# A minibinder against flavin-dependent thymidylate synthase

The target is a bacterial flavin-dependent thymidylate synthase: MRVTLITHTPEPEKVIAFAARRCYSALPNDELWEKVKAADYRDFLRKLIKRGHLTPVEHASFTFAVEGVSRACLAQITRHRIASFSVQSQRYVKGFSFVVPPKAVEQGKEKEFIAAMEECRRFYERLLEFLPAEDARFVLPQAAETKFVVTMNARELLHFFSLRLCLRAQWEIRRVAEKMLELVKPLAPTVFEQAGPPCLRGPCPEGEEGCGKIEEVRSKYLG

The starting binder has 65 residues: DDGYSMYAFYADDADGNEARWIVFREGDDLSGYKVDYDEEDDSYVYYPVDFTTTDVEEAKRLVVQ

The site combines a target strand carrying Phe98 and Val100 with a helical surface that includes Glu110, Lys111, Ile114, Glu118 and Arg122. The binder's fourth strand pairs with the target strand, while its other strands reach the helical surface.

All structures and outcomes here are computed, and none is measured in a laboratory. Each trial makes one mutation in the best binder so far, called the reference, and is compared with it.

## The fourth strand and the outer loops

The first trial is Y46F. Binder Tyr46, on the fourth strand, pairs its backbone with target Phe98, rests against Phe98, Val100, Glu110 and Ile114, and hydrogen-bonds to Glu110. Predicted engagement of the target wanes sharply. The variant cannot be placed reliably, but since only a hydroxyl is removed, the bond to Glu110 probably matters. The starting design remains the reference.

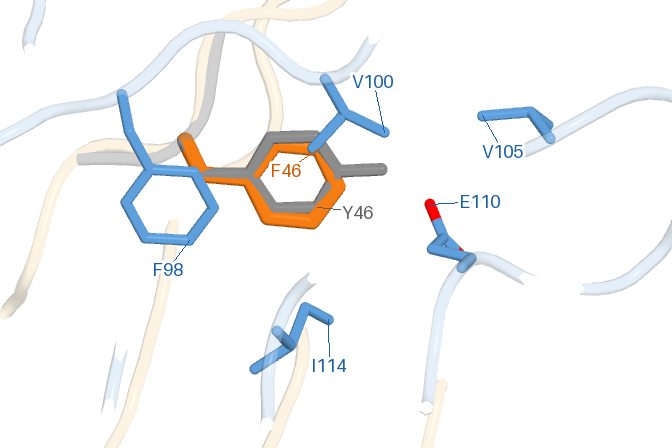
Y46F near target Phe98, Glu110 and Ile114, with the old side chain gray, the new one orange and target residues blue. In every panel, a dashed line is a polar contact in that particular model; the text counts only contacts that most of the models share.

D50P changes a binder loop residue that only grazes target Lys94. Against the reference, predicted binding is equivalent. Pro50 has no lasting contact, while binder Tyr4 gains one with target Lys111. The position seems to contribute little, and Asp50 stays.

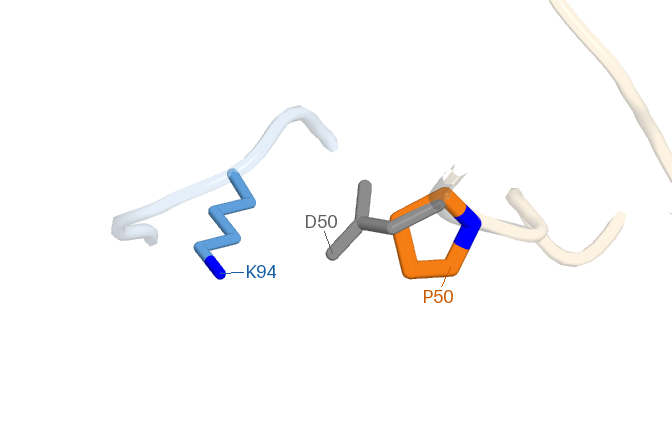
D50P beside target Lys94.

D2T replaces another loop aspartate, which forms a salt bridge with target Lys111. Following this mutation, the target is expected to be bound about as well as before. Thr2 finds no steady partner, and binder Tyr4 again settles against Lys111. The bridge may be worth little, or that contact may compensate. Asp2 is kept.

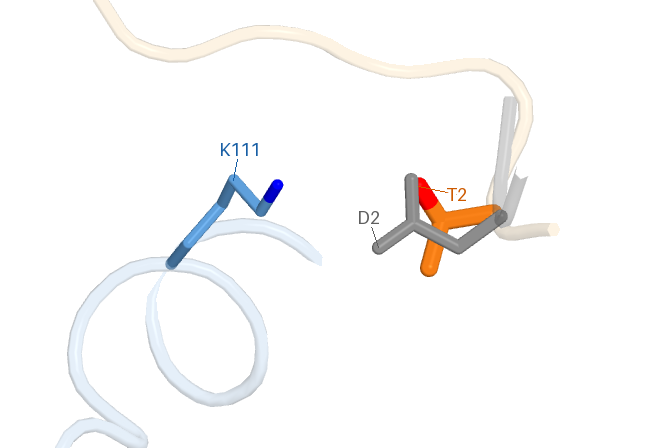
D2T beside target Lys111.

## Around target Ile114 and the paired strands

I22A shortens a second-strand side chain that lies against target Ile114. The variant is predicted to engage the target less strongly than the reference does. Ala22 no longer reaches Ile114. Other contacts shift too: binder Met6 meets Ile114, and binder Ser43 loses its hydrogen bond to target Met1. Poorer hydrophobic cover of Ile114 is a likely cause, and Ile22 stays.

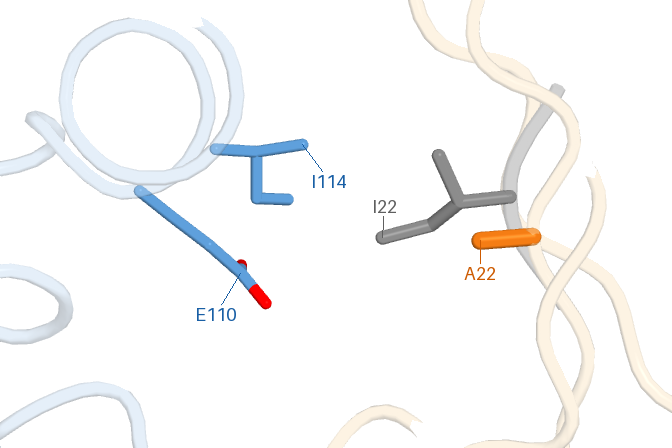
I22A with target Glu110 and Ile114.

Y46D puts a short acid in place of the ring that contacts target Phe98, Val100, Glu110 and Ile114. It makes predicted binding far weaker and is dropped. No dependable complex emerges, but aspartate would plausibly leave the hydrophobic patch uncovered and bring negative charge near Glu110.

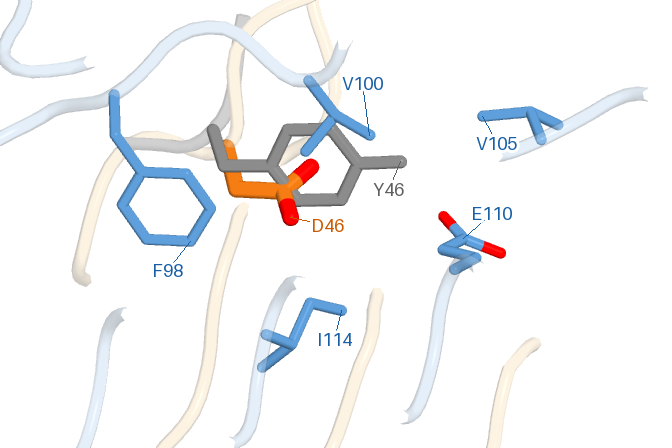
Y46D laid onto the reference's pose, with target Phe98, Val100, Glu110 and Ile114.

Y44W enlarges a fourth-strand residue that pairs its backbone with target Val100 and leans on Pro102 and Val105. With this mutation, the binder is expected to bind about equally well. Trp44 keeps the backbone bond and the Val105 contact but loses Pro102. The larger ring appears to add nothing, and Tyr44 remains.

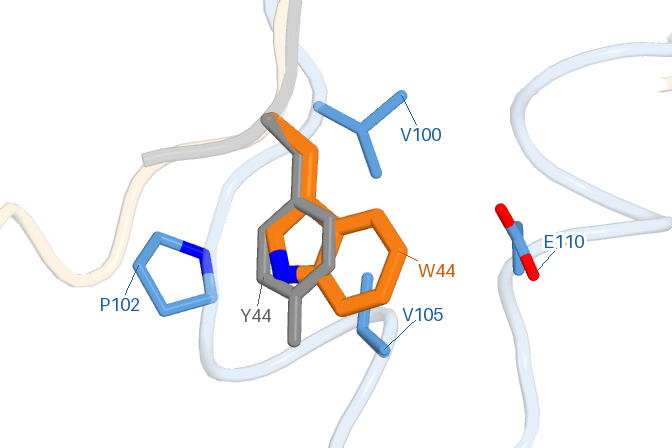
Y44W with target Val100, Pro102 and Val105.

V45T swaps a methyl for a hydroxyl in the next binder residue, which touches target Gly68 and Glu145. Modelled engagement of the target wanes. Thr45 still touches Glu145 and now hydrogen-bonds to the Gly68 backbone. That bond may not repay the cost of stripping water from the hydroxyl. Val45 is retained.

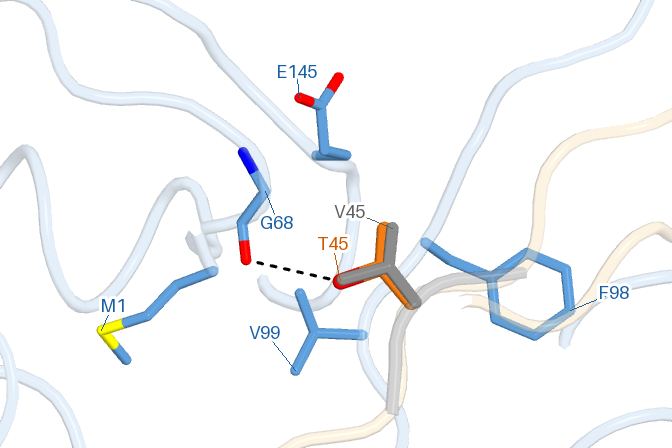
V45T with target Gly68, Val99 and Glu145.

## Target Lys111 and Glu110

D2S returns to the binder's salt bridge with target Lys111. Compared with the reference, computed binding is about the same. Ser2 only brushes the lysine, and binder Tyr4 again rests against it. As with threonine, the bridge seems dispensable, and the reference is unchanged.

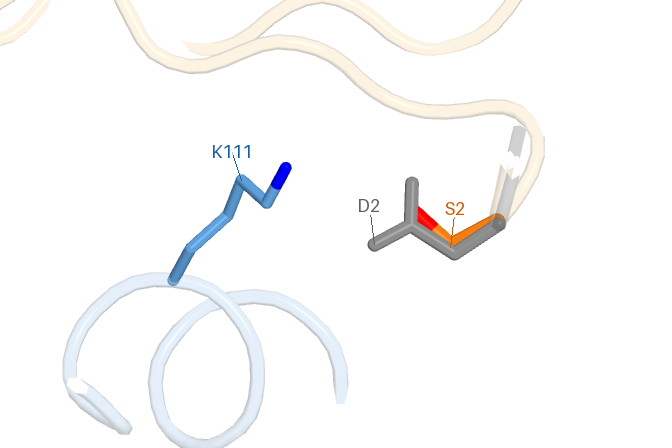
D2S beside target Lys111.

Y46E places a longer acid where the tyrosine meets target Phe98, Val100, Glu110 and Ile114. Following Y46E, the target is predicted to be bound far worse. The binder's placement is too uncertain to read contacts from. Extra length presumably neither replaces the ring nor avoids repulsion from Glu110, and Tyr46 stays.

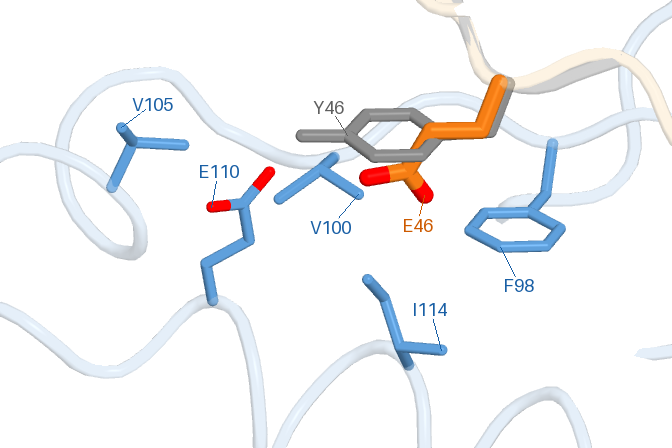
Y46E laid onto the reference's pose, with target Phe98, Val100, Glu110 and Ile114.

R20W replaces the second-strand arginine that forms a salt bridge with target Glu110. In the prediction, this variant engages the target less strongly than the reference. Trp20 makes no stable contact, and binder Ile22 loses touch with target Ile114. Glu110 probably benefits from a positive partner, and Arg20 is kept.

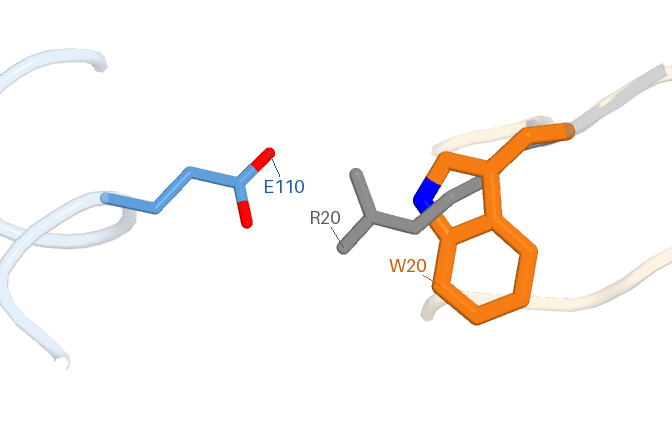
R20W beside target Glu110.

## From target Pro102 to Glu110

D42N turns an acid into an amide at the start of the fourth strand, where binder Asp42 touches target Pro102 and lies close to Glu106. The mutation makes predicted binding stronger. Asn42 keeps the Pro102 contact with nearly the same shape, so relief of repulsion from Glu106 is the likely reason. This variant becomes the reference.

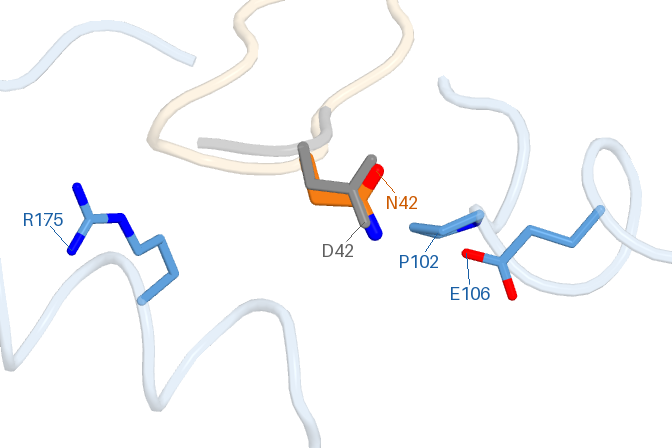
D42N with target Pro102, Glu106 and Arg175.

Y46F is now made on this new reference, again removing the hydroxyl that bonds to target Glu110. With this change, the binder is expected to bind worse, though the drop is smaller than before. Phe46 retains the backbone pairing and ring contacts but lacks the bond to Glu110, and binder Met6 also loses contact with that glutamate. This supports a role for the hydroxyl itself, and Tyr46 remains.

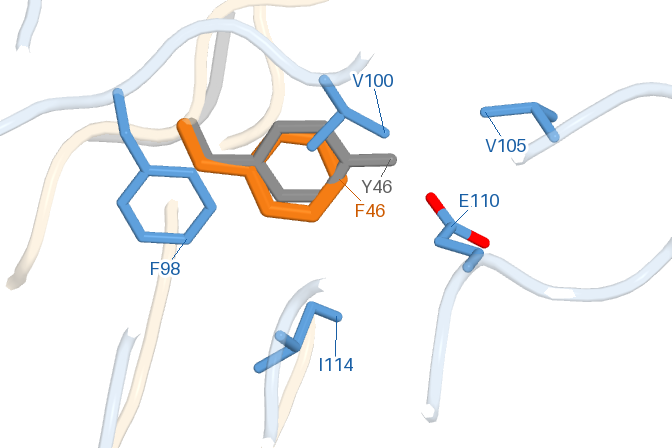
Y46F with target Phe98, Val100, Glu110 and Ile114.

R20H puts histidine in place of the arginine paired with target Glu110. Computed engagement of the target weakens. His20 has no steady contact, probably because it is shorter and mostly uncharged at neutral pH. Both replacements at this position lose the salt bridge, and Arg20 stays.

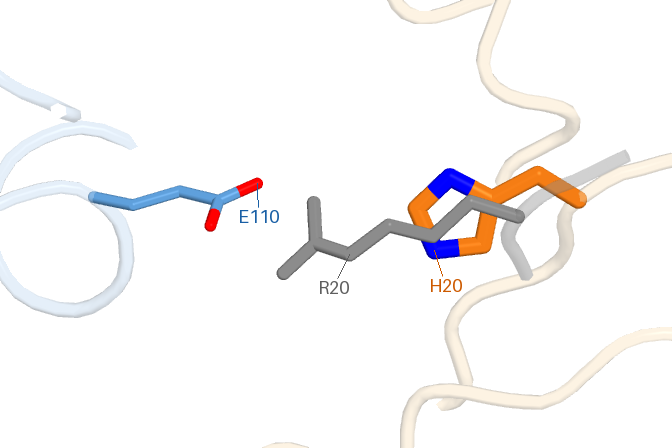
R20H beside target Glu110.

## Around target Phe96, Arg121 and Arg122

P48R changes the far end of the fourth strand, where proline rests on target Phe96 and Ser97. Against the reference, predicted binding is better. Arg48 lies along target Gly95 and Phe96, and its backbone hydrogen-bonds to Ser97. Proline lacks a backbone NH, so the gain may owe more to the backbone than to the charge. Arg48 sits near the similarly charged target Arg121, but binder Asp29 gains a salt bridge to Arg121, which may offset this. The mutation is carried forward.

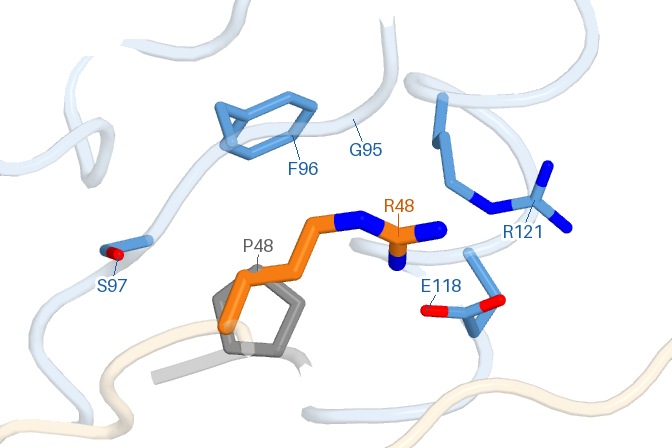
P48R with target Gly95, Phe96, Ser97 and Arg121.

E26T replaces a second-strand glutamate that forms a salt bridge with target Arg122. Following E26T, the target is expected to be bound better. Thr26 fits against target Glu118 and Arg122, while binder Tyr4, Met6 and Phe24 gain contacts with target Glu119, Glu110 and Lys111, respectively. A short, neutral, strand-favoring residue may let the sheet sit closer to this acid-rich helix. The variant becomes the reference.

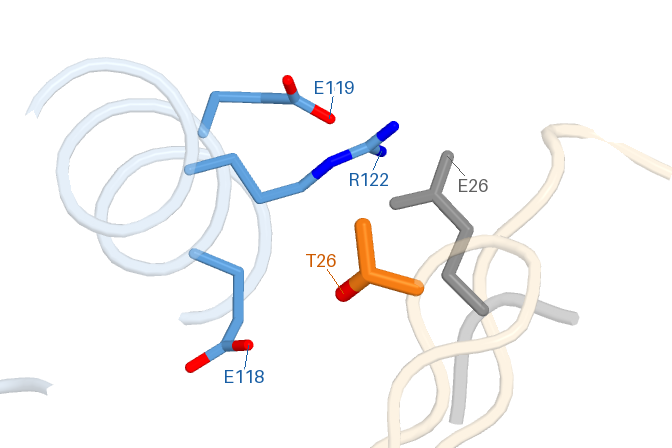
E26T with target Glu118, Glu119 and Arg122.

D29E lengthens the third-strand acid paired with target Arg121. The variant is modelled as engaging the target about as strongly as the reference. Glu29 bridges to both Arg121 and Arg122 but also approaches target Glu125, so attraction and repulsion may cancel. Asp29 is kept.

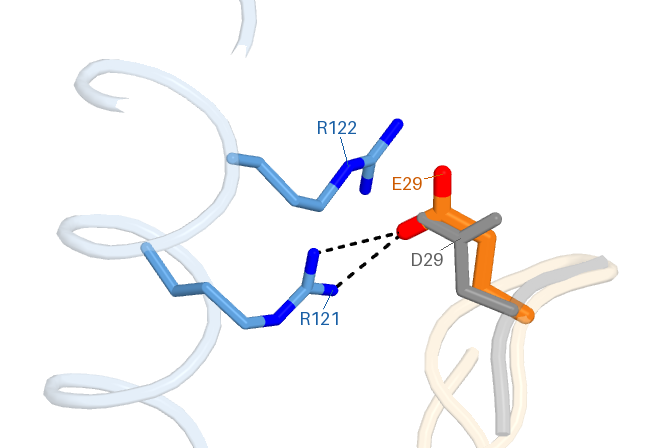
D29E with target Arg121 and Arg122.

## The whole interface

The best design carries D42N, P48R and E26T, and is predicted to bind far better than the start, with a confidently modelled interface: DDGYSMYAFYADDADGNEARWIVFRTGDDLSGYKVDYDEEDNSYVYYRVDFTTTDVEEAKRLVVQ

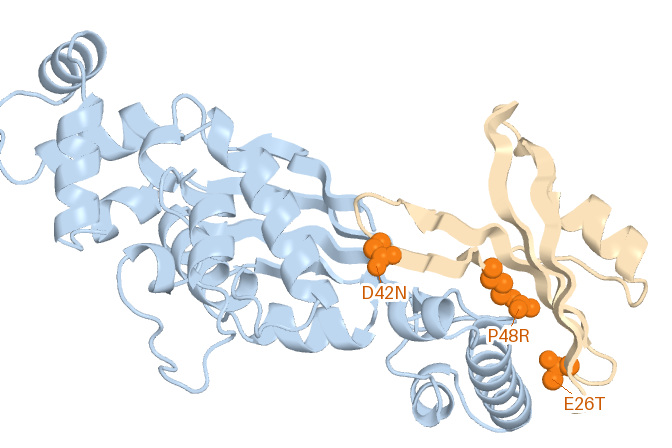
The final complex, with the target pale blue, the binder pale orange and the side chains changed by E26T, D42N and P48R as orange spheres.

The predictions favor a binder strand paired with target Phe98 and Val100 and anchored by binder Tyr46, whose ring covers the hydrophobic patch while its hydroxyl bonds to target Glu110. They also favor binder Arg20 opposite that glutamate, isoleucine over alanine at binder position 22, and nonpolar valine over threonine at 45.

Around this core, they favor neutral asparagine at binder position 42, compact threonine at 26, and arginine over proline at 48, perhaps for its backbone hydrogen bond. Binder positions 2, 29, 44 and 50 tolerate the substitutions tried. The predictions argue against acids or phenylalanine at binder position 46, giving up the salt bridge at 20, and leaving a negative charge beside target Glu106.